Researcher: The target is a DUF7041 domain-containing protein from Entelegynae, possibly just one domain of it: MTQSVEDISFVSRVVVKIPPVWKTNIPPWLKQCETAFSLARITNDETKFSHLIANIDSETLEHVSDIILNLPVTDKYLTLKNRLTSEFQDTETQQIKKTTV

The starting nanobody is: EVQLVESGGGLVQPGGSLRLSCAASGRTSSIIVIGWFRQAPGKGRELVASIFWGGTRTYYPDSVEGRFTISRDNAKRMVYLQMNSLRAEDTAVYYCAARARLSIYDFTQYWGQGTQVTVSS

Predicted complex (target, then binder):
């Protein structure tokens, strides 16, 4: 099968394909998500937020639960992305990956 | 649907303590995070405590940290806010709130009716 059912449109639009969160590799996973948004030409913050939150597991949600309860009126995706980057950039797993250049 | 009912508000002297309760009912398995907001007269709602429904991570703003403690009993579907060392500025209506995921894109927040806390000097 060259493509998954319902994931590929015939013309001009890439279906957004967000993998489930990479529990030990959240910053690279966020870059994957942003690539998918760019390919699908998704720029709306709330739309990005909806896709992101749909693919976050309960362990990851725990780290951002205060934001989830107190969502800002605007910049929901930006707020969530910044918190996830901050929370998981401090892990040694994240620092180990910096040596792969 | 999720329903939230607060109780335990009242009048208390400065320095006193009060324990608020929030009973959750309905589709409580859909709750992700639950917590407490307060709204003083003429001000917006302010988050004062939250707790992850499936775990132990909590959050408090600086204004109440060390004085307020949130806890929960998921078997009873209860959430509690222990408020100690109360001050006049803690006077507000306190609301229980929960964020639930009802479906993959349905990310709804539910609110209780509120309970009045008055700290009289």
């Amino acid at each position: 099968m060259t493509q998954s059912v319902e994931d590929i449109s015939f013309v001009s639009r890439v279906v957004v394909k967000i993998p489930p969160v990479w529990k030990t590799n959240i910053p690279p996973w966020l870059k994957q998500c942003e690539t998918a948004f760019s390919l699908a030409r998704i720029t709306n913050d709330e739309t990005k937020f909806s896709h992101l939150i749909a693919n976050i597991d309960s362990e990851t949600l725990e780290h951002v639960s205060d934001i989830i309860l107190n969502l800002p009126v605007t910049d929901k995706y930006l707020t969530l992305k910044n918190r996830l980057t901050s929370e998981f950039q401090d892990t040694e797993t994240q620092q180990i990956k910096k040596t792969t250049v | 649907e999720v329903q939230l009912v607060e109780s335990g508000g009242g009048l208390v002297q400065p320095g006193g303590s009060l324990r608020l309760s929030c009973a959750a009912s309905g589709r409580t398995s859909s709750i992700i995070v639950i917590g407490w907001f307060r709204q003083a007269p003429g001000k917006g709602r302010e988050l004062v405590a939250s707790i992850f429904w499936g775990g132990t991570r909590t959050y408090y703003p600086d204004s109440v940290e060390g004085r307020f403690t949130i806890s929960r009993d998921n078997a009873k579907r209860m959430v509690y806010l222990q408020m100690n060392s109360l001050r006049a500025e803690d006077t507000a209506v306190y609301y229980c709130a929960a964020r639930a995921r009802l479906s993959i894109y349905d990310f709804t927040q539910y609110w209780g009716q509120g309970t009045q806390v008055t700290v009289s000097s």

Where does it sit?

Modeller: On a mostly helical surface. The nanobody's CDR2 faces the target's polar Ser58, Glu62, His63 and Asp66. CDR1 and the framework meet a largely hydrophobic patch including Ile68 and Leu69, while CDR3 reaches from there to Phe49, Ile53 and Ala54. Numbering is sequential along each chain, not an antibody scheme. All structures and effects on binding here come from computer prediction, not measurement.

Researcher: The first trial is F52P, in CDR2. What happens?

Modeller: It gives a predicted gain and becomes the baseline, the best design so far. Phe52 lay across the target's Ser58, Leu61, Glu62 and Ser65, whereas proline touches only Glu62. The binder's Ser50 now hydrogen-bonds to Ser65, with small contact shifts elsewhere. A compact, rigid residue may let the loop settle better against the helix.

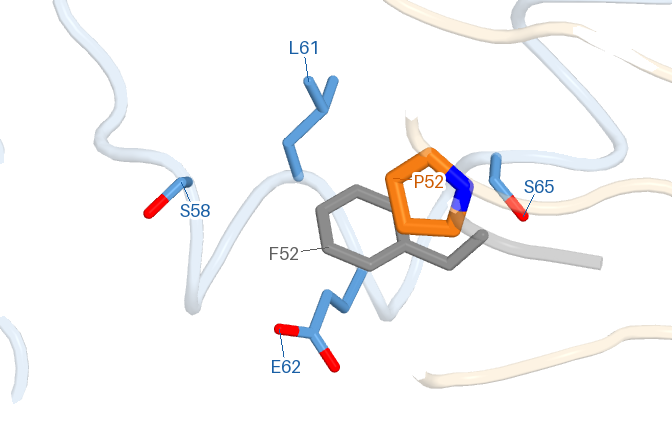
F52P beside target Ser58, Leu61, Glu62 and Ser65, with the old side chain gray, the new one orange and target residues blue. Here and below, any dashes link polar atoms that lie close in one sampled model; some don't hold up in repeat predictions, and the text doesn't count them.

Researcher: What about I104S and Q109T, both in CDR3?

Modeller: No real change is predicted, so the baseline stays. Serine only grazes the target's Ala54, which Ile104 rested against. Thr109 gives up glutamine's packing and backbone hydrogen bond with the target's Leu69. Those contacts seem dispensable here.

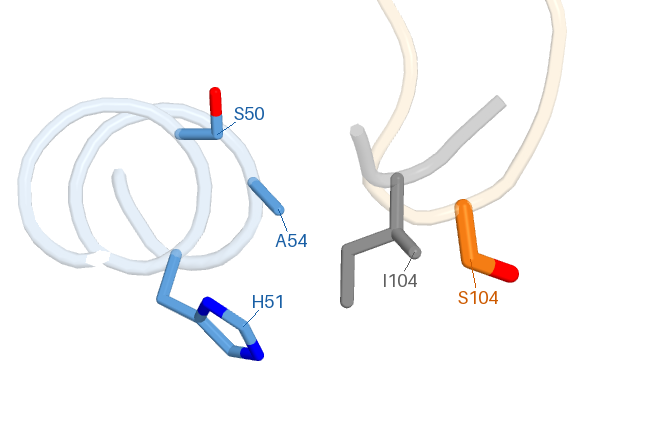
I104S near target Ser50, His51 and Ala54.

Researcher: And V33F in CDR1, P52R and G55R in CDR2, and Y105T in CDR3?

Modeller: A large predicted loss, and the set is dropped. Val33 had nestled against the target's Ser65, Ile68 and Leu69, Pro52 against Glu62, and Tyr105 against Ser50 and His51, while Gly55 skimmed Glu62. The variant has no reliable placement, so its contacts are unknown. Crowding by the larger side chains is plausible, but no single mutation can be blamed.

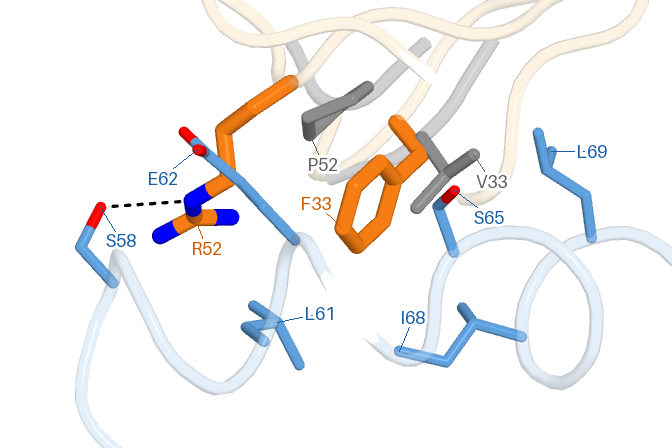
V33F and P52R with target Ser58, Leu61, Glu62, Ser65, Ile68 and Leu69.

Researcher: Suppose CDR2 takes P52A, G54S, G55H and Y59R.

Modeller: The prediction stays level, and none is kept. Ala52 touches the target's Glu62 as proline did. Where the glycines hardly reached the target, Ser54 hydrogen-bonds to Glu62 and His55 leans on it. Arg59 adds a salt bridge to tyrosine's contact with Asp66, but nears the target's positive Arg83. That repulsion, and hydrogen bonds lost at the binder's Ser50 and Arg57, may offset the additions.

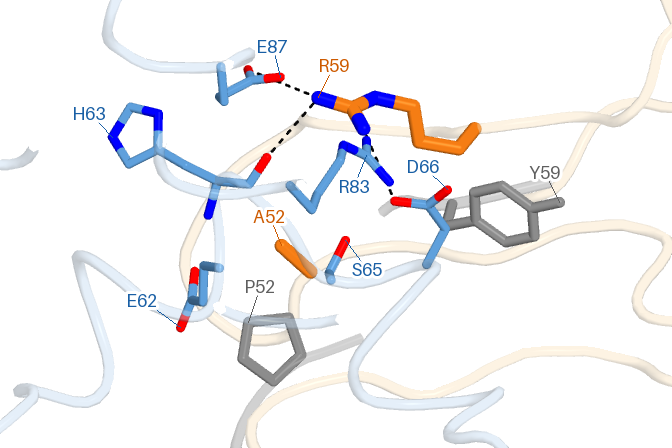
Y59R and P52A with target Glu62, His63, Ser65, Asp66, Arg83 and Glu87.

Researcher: How do Y59W in CDR2 and Y105L in CDR3 fare?

Modeller: They leave predicted binding about the same and aren't adopted. Tryptophan covers the target's Asp66 as tyrosine did. Leu105 largely withdraws from the target's Ser50 and His51, losing the hydrogen bond to His51, which suggests that bond is not essential.

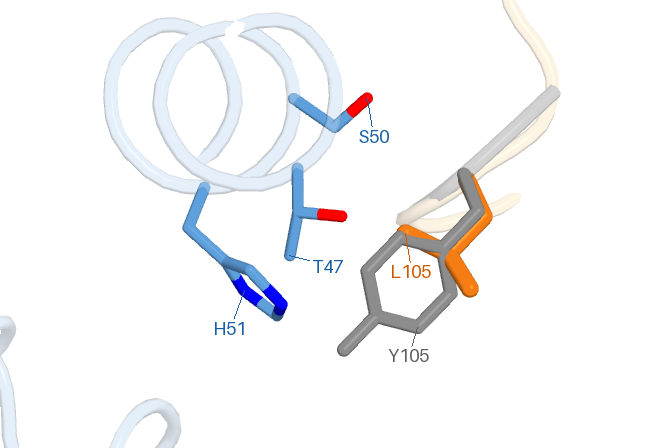
Y105L near target Thr47, Ser50 and His51.

Researcher: Next comes I32P in CDR1, with A97L, R101I and F107T in CDR3.

Modeller: The predicted loss is large, and the baseline holds. Position 32 trades the target's Ile68 for Leu61, position 101 trades Ala54 for Ile53, and Leu97 reaches Leu69, which alanine only brushed. Thr107 abandons phenylalanine's contacts with the target's Phe49, Ser50 and Ile53, and the binder's Gln109 leaves Leu69. Uncovering that hydrophobic surface could be costly, though this set doesn't isolate the cause.

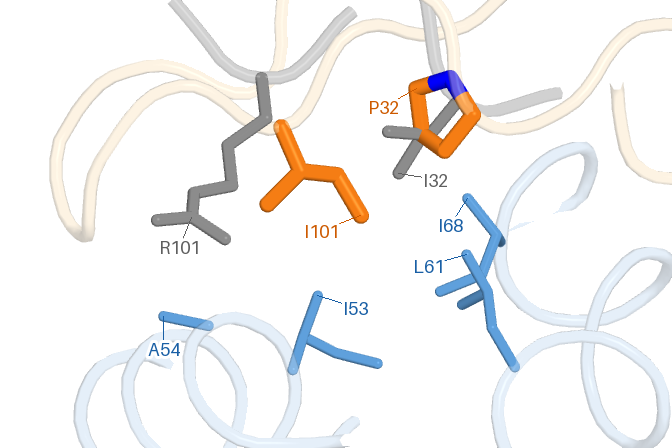
R101I and I32P with target Ile53, Ala54, Leu61 and Ile68.

Researcher: What does T56Y do alone, in CDR2?

Modeller: Essentially nothing to the prediction, so threonine stays. Both side chains only skim the target's Glu62, and the ring finds no new partner.

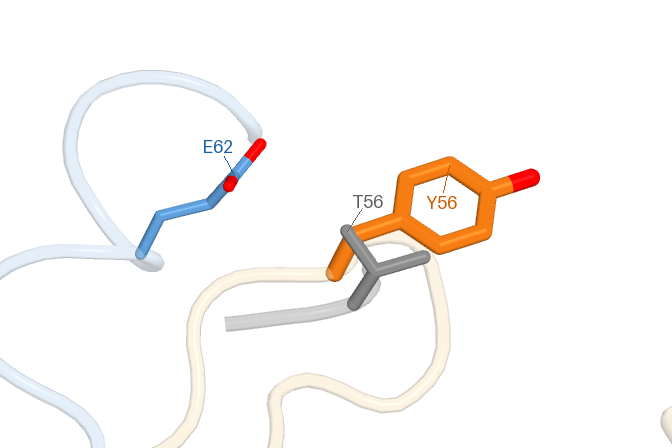
T56Y near target Glu62.

Researcher: Then S50T and Y59H, also in CDR2?

Modeller: The pair brings a predicted gain and forms the new baseline. Thr50 keeps serine's hydrogen bond to the target's Ser65 and now also packs against Ser65, Asp66 and Leu69. His59 retains the Asp66 contact. Threonine's extra methyl plausibly fills a gap while its hydroxyl keeps bonding, but the credit belongs to the pair.

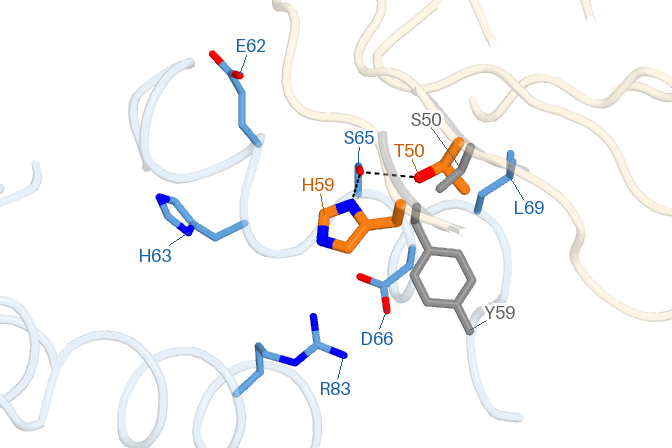
S50T and Y59H with target Glu62, His63, Ser65, Asp66, Leu69 and Arg83.

Researcher: What if CDR3 gets I104R with Q109T?

Modeller: Neither gain nor loss is predicted, and both are set aside. Ile104 touched the target's His51 and Ala54 and made a backbone hydrogen bond to its Ser50. Arginine barely reaches Ala54, though the binder's Tyr105 picks up that contact, perhaps compensating. Thr109 again lets go of Leu69.

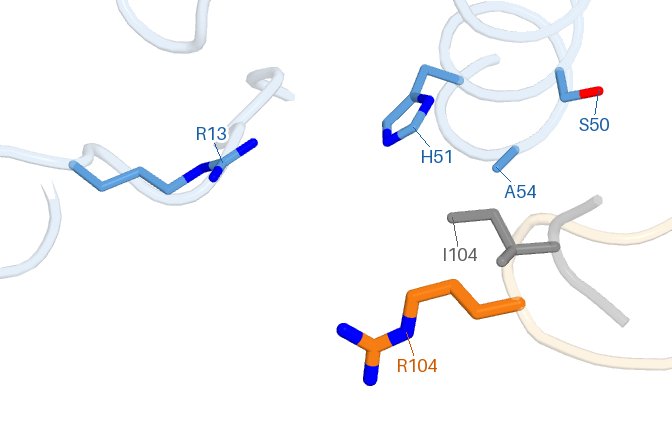
I104R with target Arg13, Ser50, His51 and Ala54.

Researcher: And R99F by itself, in CDR3?

Modeller: It comes out even in the prediction and isn't retained. Arg99 touched the target's Ile68 and Leu71 and hydrogen-bonded to the Ile68 backbone. Phenylalanine lies against Phe49 and Ile68, apparently a fair exchange of a polar bond for hydrophobic packing.

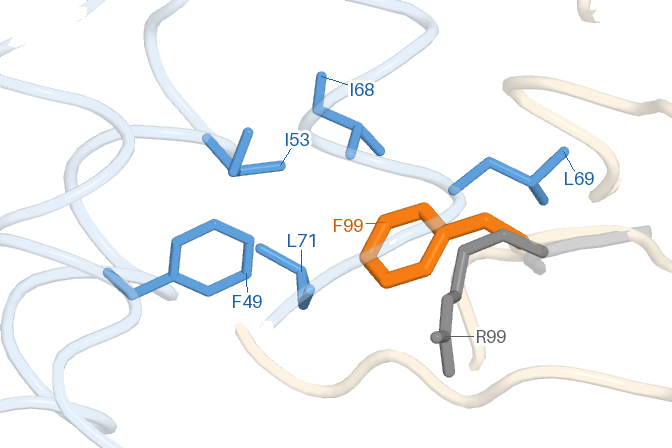
R99F with target Phe49, Ile53, Ile68, Leu69 and Leu71.

Researcher: How about G55E in CDR2 with I104R in CDR3?

Modeller: Predicted binding holds steady, as does the baseline. Unlike glycine, Glu55 hydrogen-bonds to the target's Ser58 and presses on Glu62, bringing negative charges together. Arg104 swaps isoleucine's contacts for a hydrogen bond to the target's Asn55. The binder's Arg57 gains a salt bridge to Glu87, but Thr56 and Tyr105 lose hydrogen bonds, so the effects may cancel.

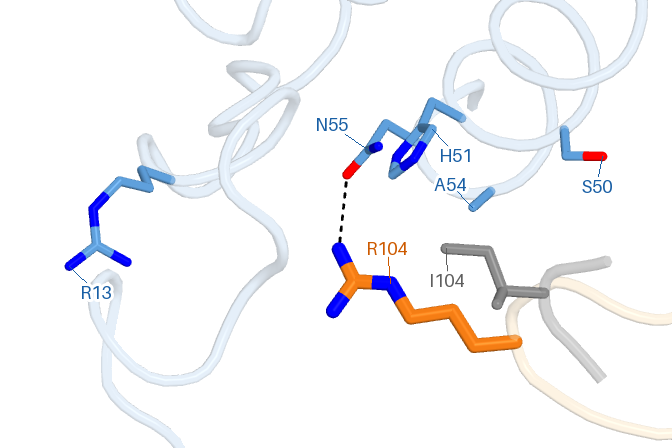
I104R with target Arg13, Ser50, His51, Ala54 and Asn55.

Researcher: Now G54S and G55E in CDR2, with R99F and I104R in CDR3.

Modeller: Together they yield a predicted gain, and all enter the baseline. Glu55 hydrogen-bonds to the target's Ser58 and also touches Glu59 and Glu62, despite their like charge. Phe99 again replaces arginine's contacts with packing on Phe49 and Ile68, while Ser54 and Arg104 scarcely meet the target. Each mutation has appeared in a neutral trial, and the contacts don't clearly explain why this combination differs.

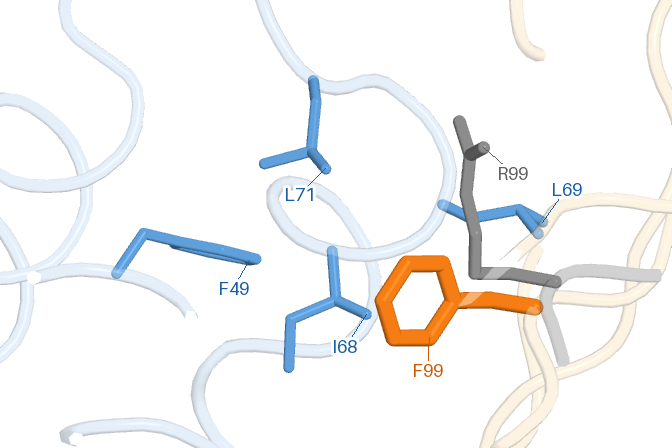
R99F with target Phe49, Ile68, Leu69 and Leu71.

Researcher: What follows from H59N in CDR2 and Q109L in CDR3?

Modeller: A large predicted loss, so both are discarded. Asn59 nearly loses histidine's contact with the target's Asp66, and Leu109 loses glutamine's hold on Leu69. The binder's Glu55 and Arg57 also shed hydrogen bonds, to Ser58 and Glu62. Since threonine was tolerated at 109, I suspect asparagine is too small at 59, but the backgrounds differ and leucine could contribute.

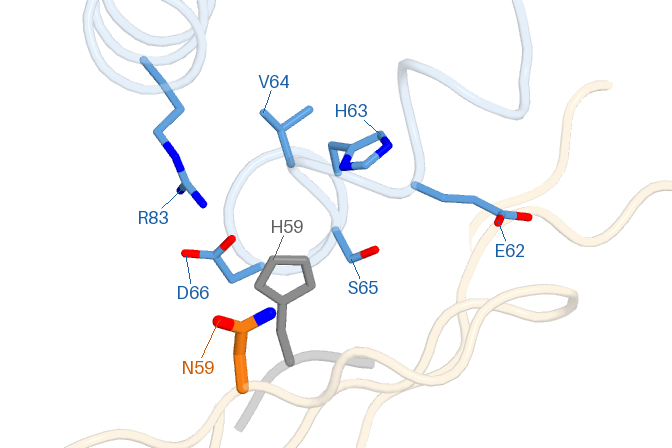
H59N with target Glu62, His63, Val64, Ser65, Asp66 and Arg83.

Researcher: And V33S alone, in CDR1?

Modeller: That produces a predicted loss, and valine stays. Serine hydrogen-bonds to the target's Ser65 but surrenders valine's packing on Ile68 and Leu69. The binder's Thr50 also loses its bond to Ser65. New polar bonds evidently don't repay the lost hydrophobic cover.

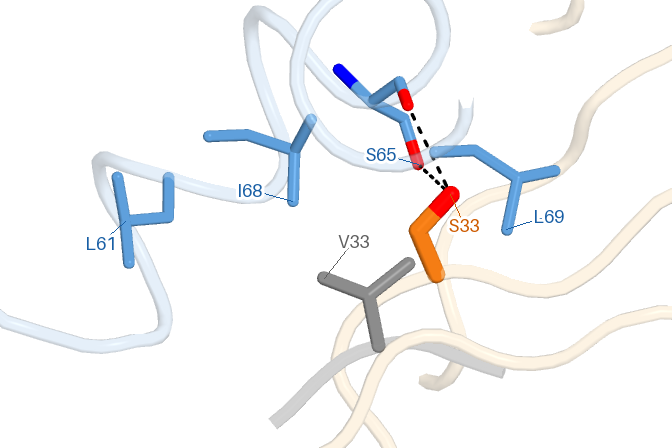
V33S with target Leu61, Ser65, Ile68 and Leu69.

Researcher: Take T50S, P52Y and E55G in CDR2, plus R104S in CDR3.

Modeller: The result is a large predicted loss, leaving the baseline intact. The binder's Ser50 still bonds to the target's Ser65 but lacks threonine's packing, and Gly55 forfeits the Ser58 bond. Position 104 stays peripheral. Tyr52 spreads over Ser58, Leu61 and Glu62, much like the original phenylalanine. The set largely undoes earlier CDR2 changes, which probably explains the drop.

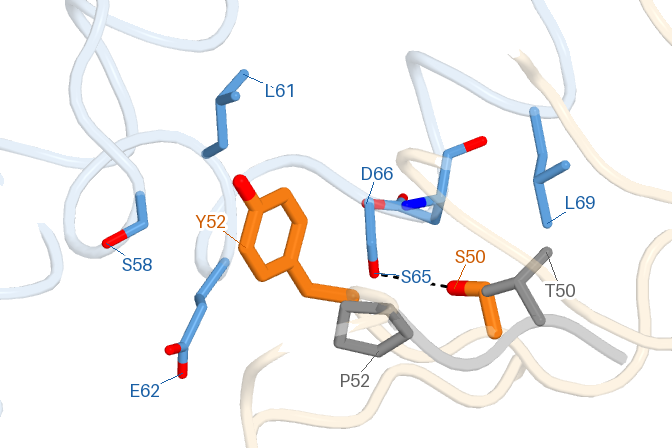
P52Y and T50S with target Ser58, Leu61, Glu62, Ser65, Asp66 and Leu69.

Researcher: What about A98N and R104E, in CDR3?

Modeller: They register a predicted loss and aren't carried forward. Before and after, position 98 only brushes the target's Leu69, and 104 its Ala54. The binder's Gln109 stops packing on Leu69, but the contacts otherwise offer little explanation.

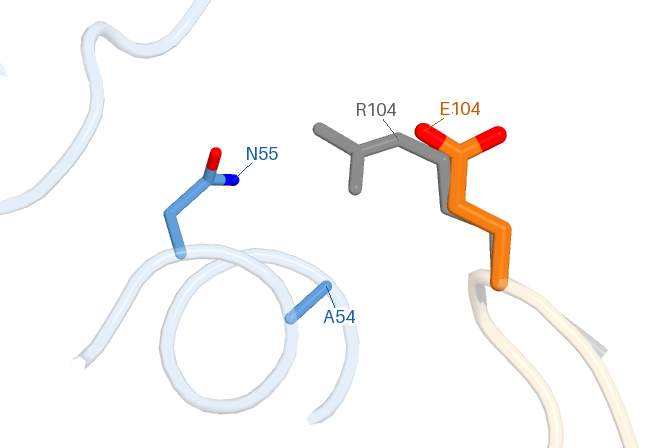
R104E near target Ala54 and Asn55.

Researcher: And I34F with G35M, in CDR1?

Modeller: Here the predicted loss is large, and both are rejected. The original residues hardly touched the target's Leu69, and the variant finds no dependable binding position. The added bulk may disturb the nanobody's own packing or obstruct its approach.

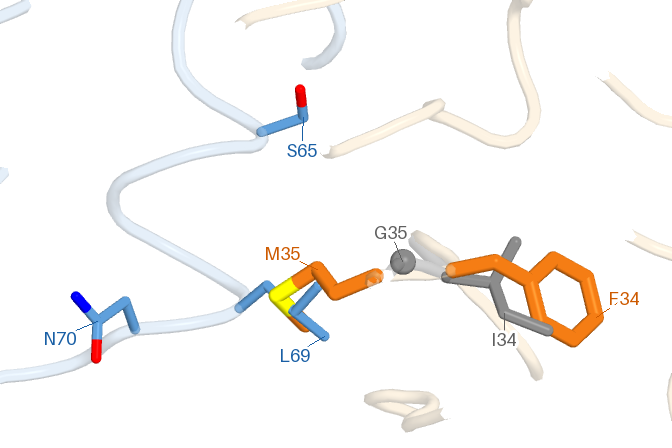
G35M and I34F, laid onto the earlier design's pose, with target Ser65, Leu69 and Asn70.

Researcher: Which design is best overall?

Modeller: The one carrying S50T, F52P, G54S, G55E, Y59H, R99F and I104R. It shows a large predicted gain over the start, with a confidently modelled interface: EVQLVESGGGLVQPGGSLRLSCAASGRTSSIIVIGWFRQAPGKGRELVATIPWSETRTHYPDSVEGRFTISRDNAKRMVYLQMNSLRAEDTAVYYCAAFARLSRYDFTQYWGQGTQVTVSS

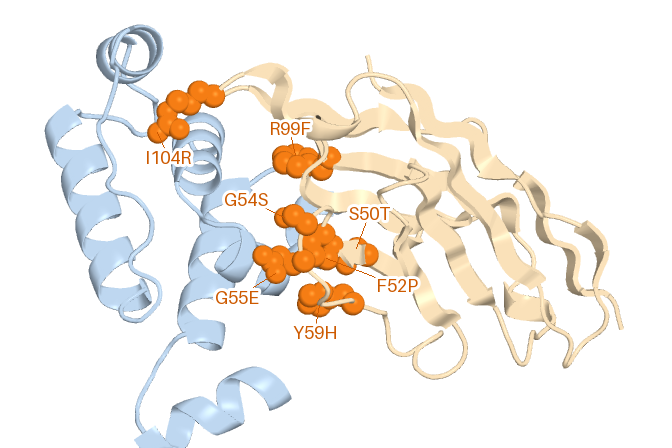
The whole final complex, with the target pale blue, the binder pale orange and side chains that differ from the start as orange spheres.

Researcher: So what does this target want from a binder?

Modeller: The predictions favor hydrophobic cover over its Ile68 and Leu69, with binder Val33 on both and framework Phe37 and Leu47 on Leu69. Along the polar helix, they favor a compact residue at binder position 52, best supported by proline. The favored design also has Thr50 bonding to the target's Ser65, Glu55 to Ser58, Arg57 against Glu62 and His63, and a sizeable side chain at 59 over Asp66. In CDR3, Phe99 and Phe107 cover the target's Phe49 and Ile53, though these supporting choices mostly lack individual tests.

Binder positions 56 and 104 look more permissive, although glutamate at 104 was part of a loss. The predictions argue against serine at 33 and large side chains at 52 and, less certainly, against added bulk at 33 to 35 or shrinking 59 and 107. Extra hydrogen bonds alone bring no dependable predicted gain, especially when they cost hydrophobic packing.